The target is the DUF1476 domain-containing protein from Polymorphobacter.

Target sequence: MTTFDEREAGFEAKFTHDADVEFRIVARANKLLGTWAAGKLGMTPEASEDYARTVVHAEFEKAGHQGVFDKIFSDLAVRGIGISAADVRAAMDATQAEARHQIMDVA

Starting nanobody, numbered sequentially along the chain: QVQLVESGGGLVQPGGSLRLSCAASRSISSFGGMGWYRQAPGKERESVASHIIFSGNYYADSVKGRFTISRDNAKNTVYLQMNSLKPEDTAVYYCTTVGRIGRRRSWGQGTQVTVSS

A model of the two together, with the target as the first chain:
């Protein structure tokens, strides 16, 4: 009897080797996150687009998500925005999930 | 492994322009993007500009409005157009792939830019 987990793991391994898709999800997630943070900061639409680009850059400056967290939390704290570390992490999780949904449903 | 080859550095007077090129051994989309860093003597290496596929361009505040990053996909090449150069822009400029989990960044050998009278 073939276990469901073994088939799923093999199926997912084939699709997780698509570096373009993985990269697009990460880039999309950070754009969404930057837009969320820009909203908290009260930015104009133009400023929000520029800010989101800095968030995407932060993701790719250092591999991993800690650089993005540090940037978002610091930017909010400097402006006196009362958003907790937990709220920022929740936004990061939500935007990652939404980005994956957007990219995987279209692909 | 992506190999990166830089060119275009040199000596230029303040207010002048240079264009740096970074040719990659594979298409830029296959590794997601490229960036430019610089390091002046006695200073830490700093990010200057980056181009991230589908996400746009980033510029450090010190170069916004003066530097422009662009790419030519047919040549697997990224350019850094540097206008209105200042002595503070003097550094070795390096191109690099973007940082990604599970992947080693590739770096070029660097090209010297000197802005002086």
């Amino acid at each position: 009897m073939t276990t469901f987990d073994e088939r799923e793991a093999g199926f997912e391994a084939k699709f997780t080797h698509d570096a373009d898709v993985e990269f697009r999800i990460v880039a999309r997630a950070n754009k969404l996150l930057g837009t969320w943070a820009a909203g908290k900061l009260g930015m104009t639409p133009e400023a929000s687009e520029d800010y989101a680009r800095t968030v995407v850059h932060a993701e790719f400056e250092k591999a991993g998500h800690q650089g993005v967290f540090d940037k978002i939390f610091s930017d909010l704290a400097v402006r006196g925005i009362g958003i907790s570390a937990a709220d920022v992490r929740a936004a990061m999780d939500a935007t990652q999930a939404e980005a994956r949904h957007q990219i995987m449903d279209v692909a | 492994q992506v190999q990166l080859v830089e060119s275009g550095g040199g000596l230029v007077q303040p207010g002048g322009s240079l264009r740096l090129s970074c040719a990659a051994s594979r298409s830029i989309s296959s590794f997601g993007g490229m960036g430019w860093y610089r390091q002046a003597p006695g200073k830490e290496r700093e990010s200057v500009a980056s181009h991230i596929i589908f996400s746009g361009n980033y510029y450090a505040d010190s170069v916004k409005g003066r530097f422009t990053i662009s790419r030519d996909n047919a040549k697997n090449t990224v350019y850094l157009q540097m206008n209105s150069l200042k002595p503070e822009d003097t550094a070795v400029y390096y191109c690099t792939t973007v940082g990604r989990i599970g992947r080693r960044r590739s770096w070029g050998q660097g090209t010297q830019v000197t802005v002086s009278s």

All structures and changes in binding described here were predicted, not measured.

The first variant was Y58L/R105Y. In the starting design, our initial reference, the binder's Tyr58 rested against the target's Thr54 and His57, and its Arg105 hydrogen-bonded to the backbone of Glu61. With these edits, engagement with the target was predicted to be impaired. The variant could not be placed reliably, so it was unclear which edit mattered, and the reference stayed.

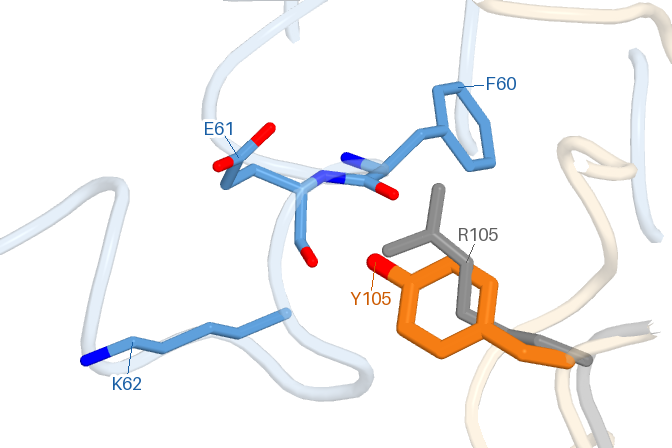
R105Y laid onto the earlier pose near the target's Phe60, Glu61 and Lys62, with the old side chain gray, the new one orange and target residues blue. Only one of the repeated predictions is pictured each time, with dashes for its possible hydrogen bonds; some don't hold up in repeat predictions, and the text doesn't count them.

G32D changed a CDR1 glycine that only grazed the target's Phe23. It came out as an affinity-reducing change in the prediction and was dropped. Again no convincing pose emerged. A carboxylate may sit badly beside an aromatic ring, or the loop may need glycine's flexibility.

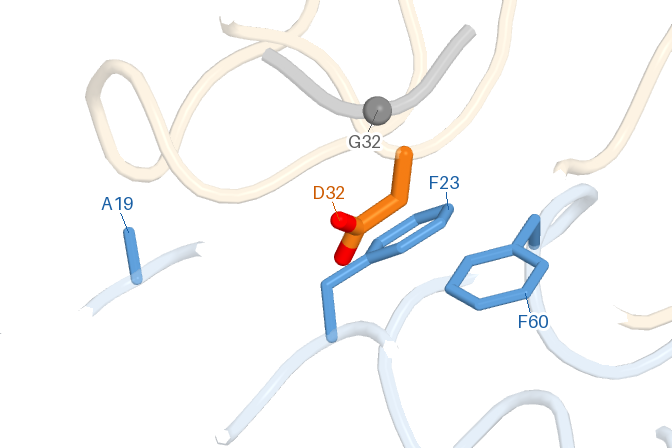
G32D laid onto the earlier pose near the target's Ala19, Phe23 and Phe60.

I53A/F54Y edited neighbors in CDR2. The binder's Ile53 brushed the target's Phe23, while its Phe54 leaned on Arg24. In this variant, the predicted hold on the target was much stronger, and it became the reference.

Tyr54 hydrogen-bonded to the target's Asp20 and lay against Asp20, Phe23 and Arg24, while Ala53 lightly touched Phe23 and Ala27. The pose shifted, costing the binder's Arg100 and Ile101 some earlier contacts. Tyrosine's hydroxyl suits an acidic neighbor, and the smaller alanine may have let the loop settle, but the two effects could not be separated.

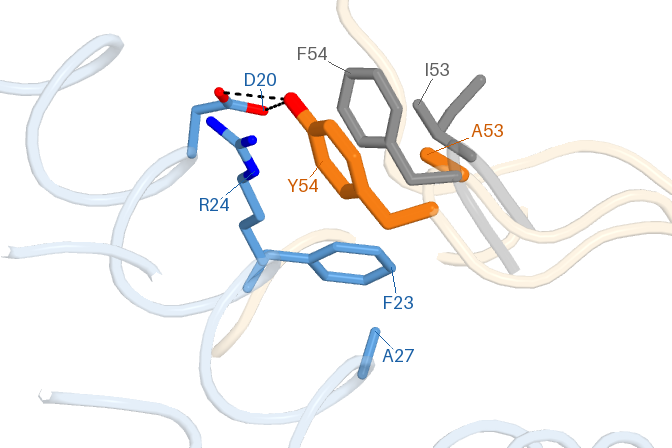
F54Y and I53A with the target's Asp20, Phe23, Arg24 and Ala27.

A53I/Y54W put isoleucine back in place of the lightly touching Ala53 and replaced the tyrosine bonded to the target's Asp20. Compared with the reference, its computed binding was far worse. Trp54 still lay against the target's Phe23 and Arg24 but lost Asp20, and Ile53 found no stable partner. The missing hydrogen bond was a plausible cause, as was the added bulk, and neither edit was kept.

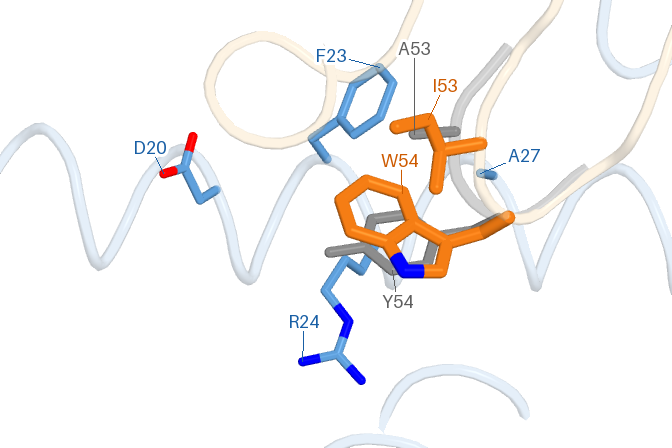
Y54W and A53I with the target's Asp20, Phe23, Arg24 and Ala27.

R100K exchanged one positive residue for another in CDR3. In the reference pose, the binder's Arg100 contacted the target's Ala19 and formed a salt bridge with Asp20. With lysine, engagement was expected to be enhanced, and the edit was carried forward. Lys100 kept the salt bridge and lay against Phe23 instead of Ala19. Its slimmer chain may have fitted better along that ring in this particular design.

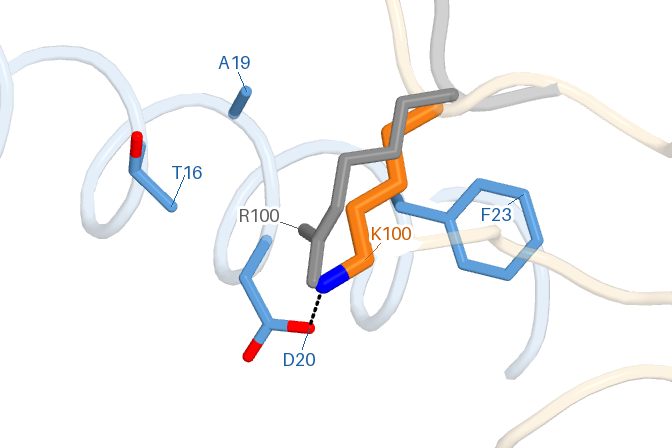
R100K with the target's Thr16, Ala19, Asp20 and Phe23.

S55V/N57T/V98L/K100R touched both CDR2 and CDR3. The binder's Ser55 sat against the target's Val56, Asn57 made a backbone hydrogen bond to Arg53, Val98 skimmed Phe60, and Lys100 paired with Asp20. Together the edits were predicted to reduce affinity sharply, and they were discarded.

Val55 and Leu98 added nonpolar contact, and the binder's Arg103 reached the target's Phe15. However, Thr57 lost the hydrogen bond and Arg100 lost the salt bridge, barely reaching Ala19. The extra packing apparently could not make up for those polar links.

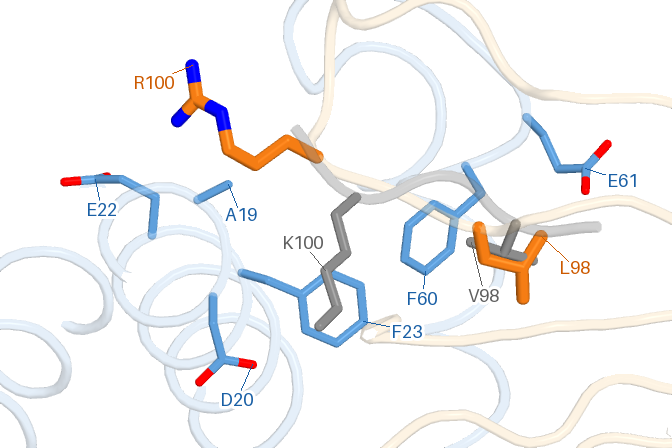
K100R and V98L with the target's Ala19, Asp20, Phe23 and Phe60.

G32D was then tried on the current reference, where the binder's Gly32 still just brushed the target's Phe23. The modelled hold was much weaker, with no dependable pose, so glycine stayed. Two losses in different backgrounds suggested that aspartate itself was a poor fit here.

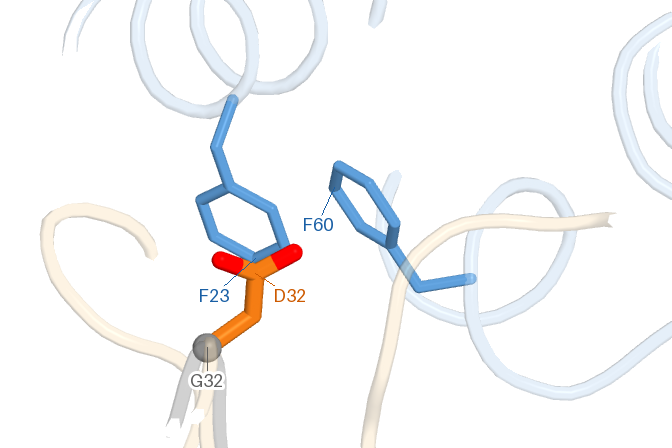
G32D laid onto the earlier pose near the target's Phe23 and Phe60.

F31L/G33F/S55G/I101V spanned all three loops. The binder's Phe31 and Gly33 had no lasting contact with the target, Ser55 rested on Val56, and Ile101 grazed Ala19. Set against the reference, this variant was predicted to bind better, and it took over with all four edits.

Phe33 now lay against the target's His57 and Phe60, and Val101 against Phe15 and Ala19. Gly55 skimmed the surface around Val56, while Leu31 made no steady contact. Elsewhere, the binder's Ser50 regained a hydrogen bond to His57, and its Tyr54 slipped off Phe23. Placing a ring against two target rings was an appealing explanation, though no edit was tested alone.

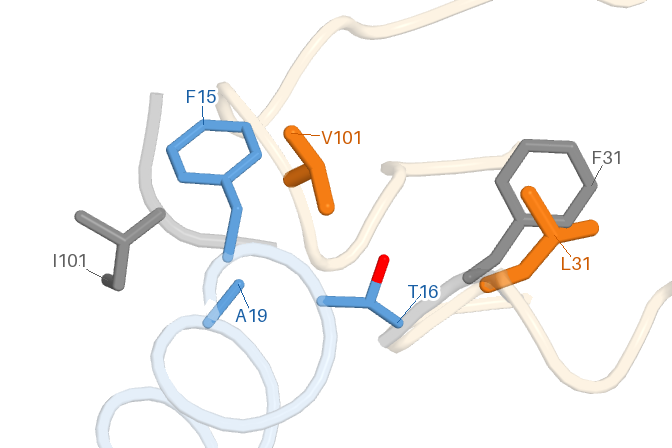
I101V and F31L, with the old binder laid onto the new pose, shown with the target's Phe15, Thr16 and Ala19.

S50T/K100N altered the binder's serine bonded to the target's His57 and its lysine paired with Asp20. With this pair, engagement was predicted to suffer, and the reference stood. Thr50 kept its hydrogen bond, and Asn100 hydrogen-bonded to Asp20 while touching Ala19 and Phe23. The binder's Tyr37 also stopped resting on Glu61. A neutral hydrogen bond may have been a poor substitute for a charge pair, although threonine could have contributed too.

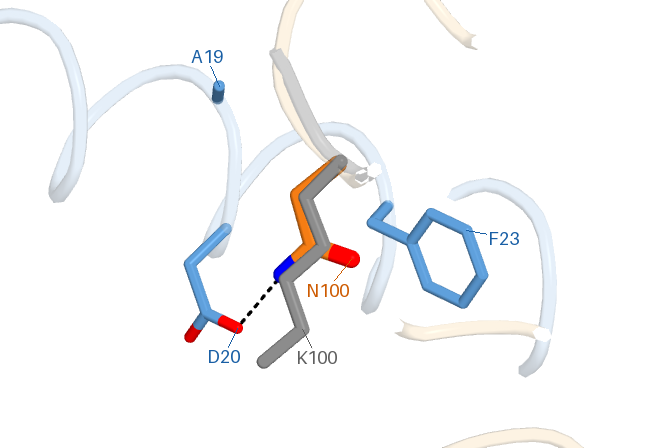
K100N with the target's Ala19, Asp20 and Phe23.

R103Q replaced a CDR3 arginine that lay on the target's Phe23 and formed a salt bridge with Glu59. The change was computed to lower affinity and was not kept. Gln103 held no consistent contact. The binder's Tyr54 and Lys100 found new contacts, but its Phe33 left His57, Val98 left Phe60, and Lys100 packed less closely with Asp20. Arginine's reach and charge seemed to steady the wider interface.

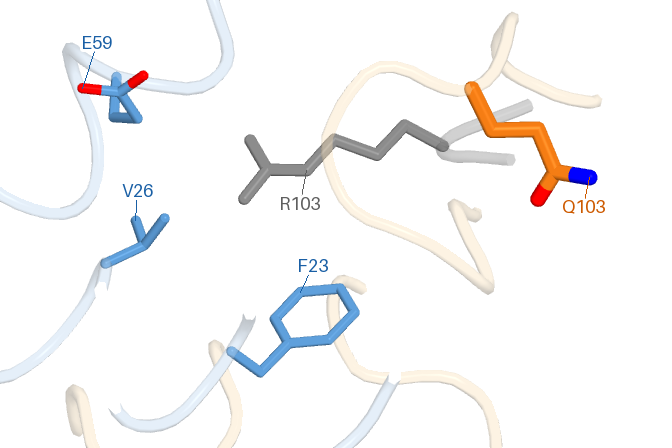
R103Q with the target's Phe23, Val26 and Glu59.

K100F put an aromatic ring in place of the lysine that contacted the target's Phe23 and paired with Asp20. The binder's predicted grip was weaker, so lysine stayed. Phe100 fitted against Ala19, Asp20 and Phe23 but could form no salt bridge. As a single edit, it was good evidence that packing alone did not replace the positive charge here.

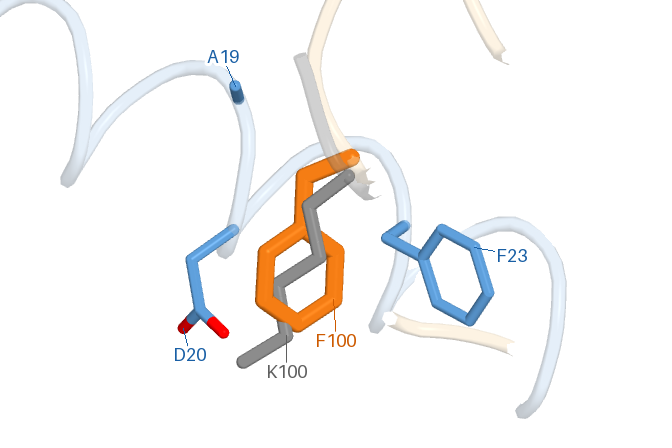
K100F with the target's Ala19, Asp20 and Phe23.

V98G/K100A trimmed two CDR3 side chains: the valine on the target's Phe60 and the lysine at Asp20 and Phe23. Its binding was judged far worse in the prediction, and it was set aside. Gly98 hardly reached Phe60, and Ala100 moved onto that ring, away from Asp20. The binder's Val101 lost Phe15 and Ala19, and its Phe33 traded His57 for Phe23. With both anchors removed, the loop appeared to lose its seating.

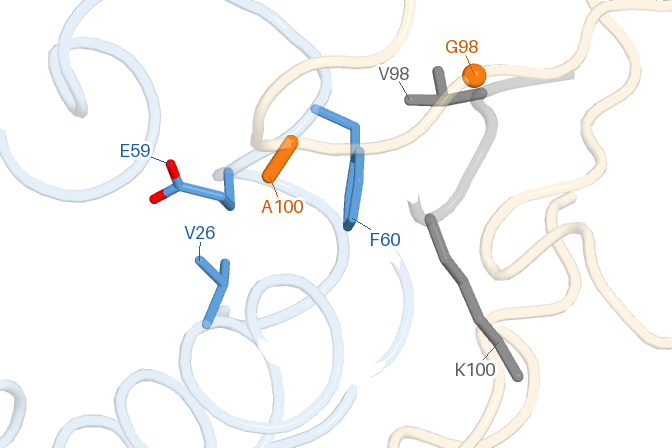
K100A and V98G, with the old binder laid onto the new pose, near the target's Val26, Glu59 and Phe60.

F33W/G55W introduced two tryptophans. The binder's Phe33 had rested on the target's His57 and Phe60, and Gly55 had lightly touched Ala27, Lys31, Arg53 and Val56. Engagement was expected to be badly impaired, and the reference was retained.

Trp33 kept both partners, while Trp55 pressed against all of glycine's neighbors and Ala52, adding hydrogen bonds to Ala27 and Arg53. The binder's Val98 lost Phe60, but its Arg103 picked that residue up. The contacts did not explain the result, and a busier interface was no guarantee of a better one.

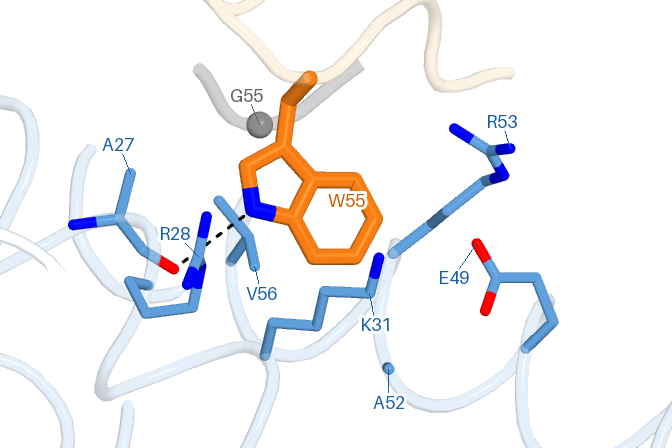
G55W with the target's Ala27, Lys31, Ala52, Arg53 and Val56.

F33L/A53M/K100N/R105Q came next. The binder's Phe33 covered the target's His57 and Phe60, Ala53 grazed Phe23 and Ala27, Lys100 paired with Asp20, and Arg105 hydrogen-bonded to the backbone of Phe60. The combination was a strongly affinity-reducing change in the model and was dropped.

Leu33 kept only Phe60, Met53 and Asn100 touched only Phe23, and Gln105 came away from the target. The binder's Ser50 also lost its bond to His57, and Tyr37 its packing on Glu61. The damage was probably shared among several sites.

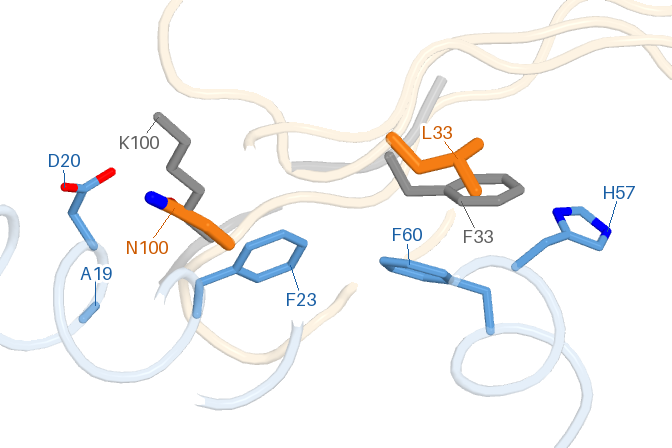
K100N and F33L with the target's Asp20, Phe23, His57 and Phe60.

F33Y/S50R/Y54W/N57Y enlarged four binder residues. Phe33 and Ser50 both met the target's His57, Tyr54 hydrogen-bonded to Asp20 and, through the backbone, to Lys31, and Asn57 brushed Arg53. The predicted hold was far weaker, and none of the edits was kept. No trustworthy pose was found, so crowding around His57 remained only a guess.

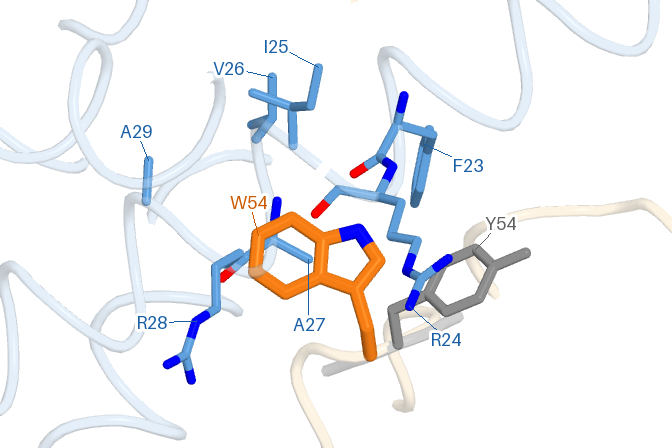
Y54W laid onto the earlier pose near the target's Phe23, Arg24, Ala27 and Arg28.

K100R, this time alone, revisited the lysine that lay on the target's Phe23 and paired with Asp20. Its computed binding was about equivalent to that of the reference, which stayed in place. Arg100 kept both the salt bridge and the contact with Phe23. Lysine's earlier advantage therefore seemed to depend on its surroundings, and here either positive residue served.

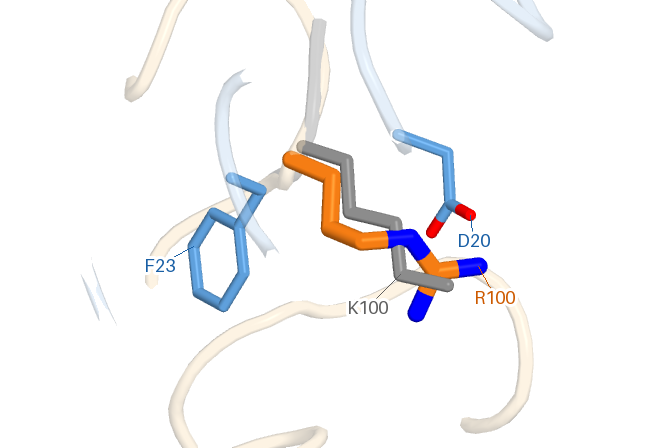
K100R with the target's Asp20 and Phe23.

F33T/I52Y/Y54W/K100I again involved all three loops. The binder's Phe33 and Ile52 shared the target's His57 and Phe60, with Ile52 also on Val56, while Tyr54 and Lys100 both bonded to Asp20. With these edits, engagement was predicted to fall steeply, and the reference held.

Tyr52 kept isoleucine's partners, but Thr33 retained only Phe60. Trp54 and Ile100 touched Asp20 without bonding to it. The binder's Ser50 lost its bond to His57 and Val98 lost Phe60, although Arg105 gained a salt bridge with Glu61. Leaving Asp20 without its polar partners was one likely cost.

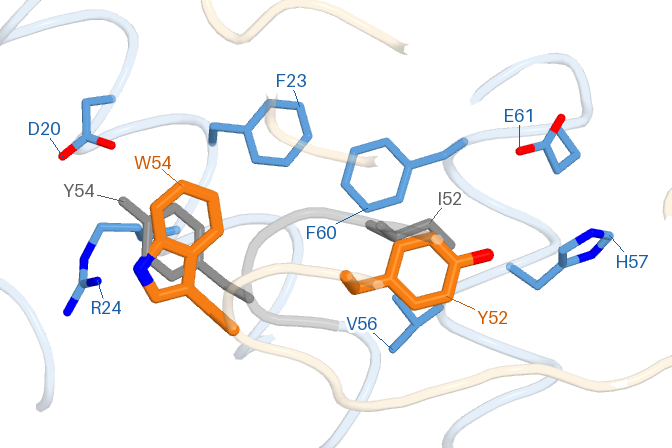
I52Y and Y54W with the target's Asp20, Phe23, Arg24, Val56, His57 and Phe60.

The best design overall carried F31L/G33F/I53A/F54Y/S55G/R100K/I101V. It was predicted to bind far better than the starting nanobody, with a confidently modelled interface.

Final sequence: QVQLVESGGGLVQPGGSLRLSCAASRSISSLGFMGWYRQAPGKERESVASHIAYGGNYYADSVKGRFTISRDNAKNTVYLQMNSLKPEDTAVYYCTTVGKVGRRRSWGQGTQVTVSS

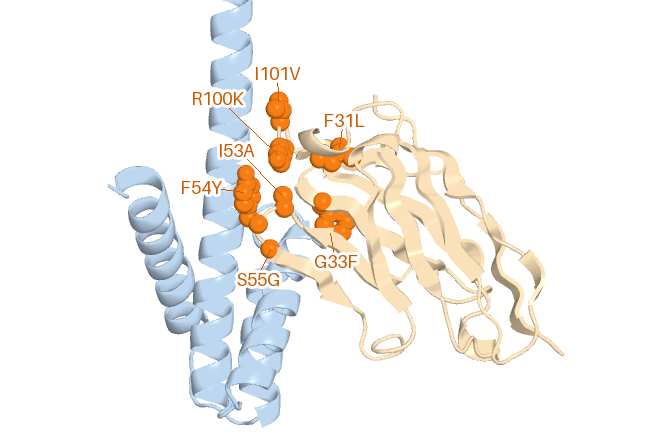
The final complex, with the target pale blue, the binder pale orange and side chains that differ from the start as orange spheres.

For this largely helical site, the predictions favored giving the target's acidic residues proper partners. Asp20 was best served by the binder's Tyr54 together with a positive residue at position 100, either lysine or arginine. The target's Glu59 paired with Arg103, and both of these binder positions also lay against Phe23. Single edits supported the two positive charges most directly.

They also favored moderate nonpolar side chains: the binder's Phe33, Ile52 and Val98 around the target's Phe60, and Val101 on Phe15 and Ala19. The target's His57 was held by hydrogen bonds from the binder's Ser47 and Ser50 and by the ring of Tyr58, while Tyr37 bonded to Glu61 and Arg105 to the backbone of Phe60. Binder positions 32, 53 and 55 were small in the best design.

The clearest things to avoid were aspartate at binder position 32 and neutral replacements at 100 or 103. Tryptophan at 33, 54 or 55 appeared only in variants predicted to bind much worse, though always alongside other edits. Extra contact was not enough by itself, especially when it came at the price of a salt bridge.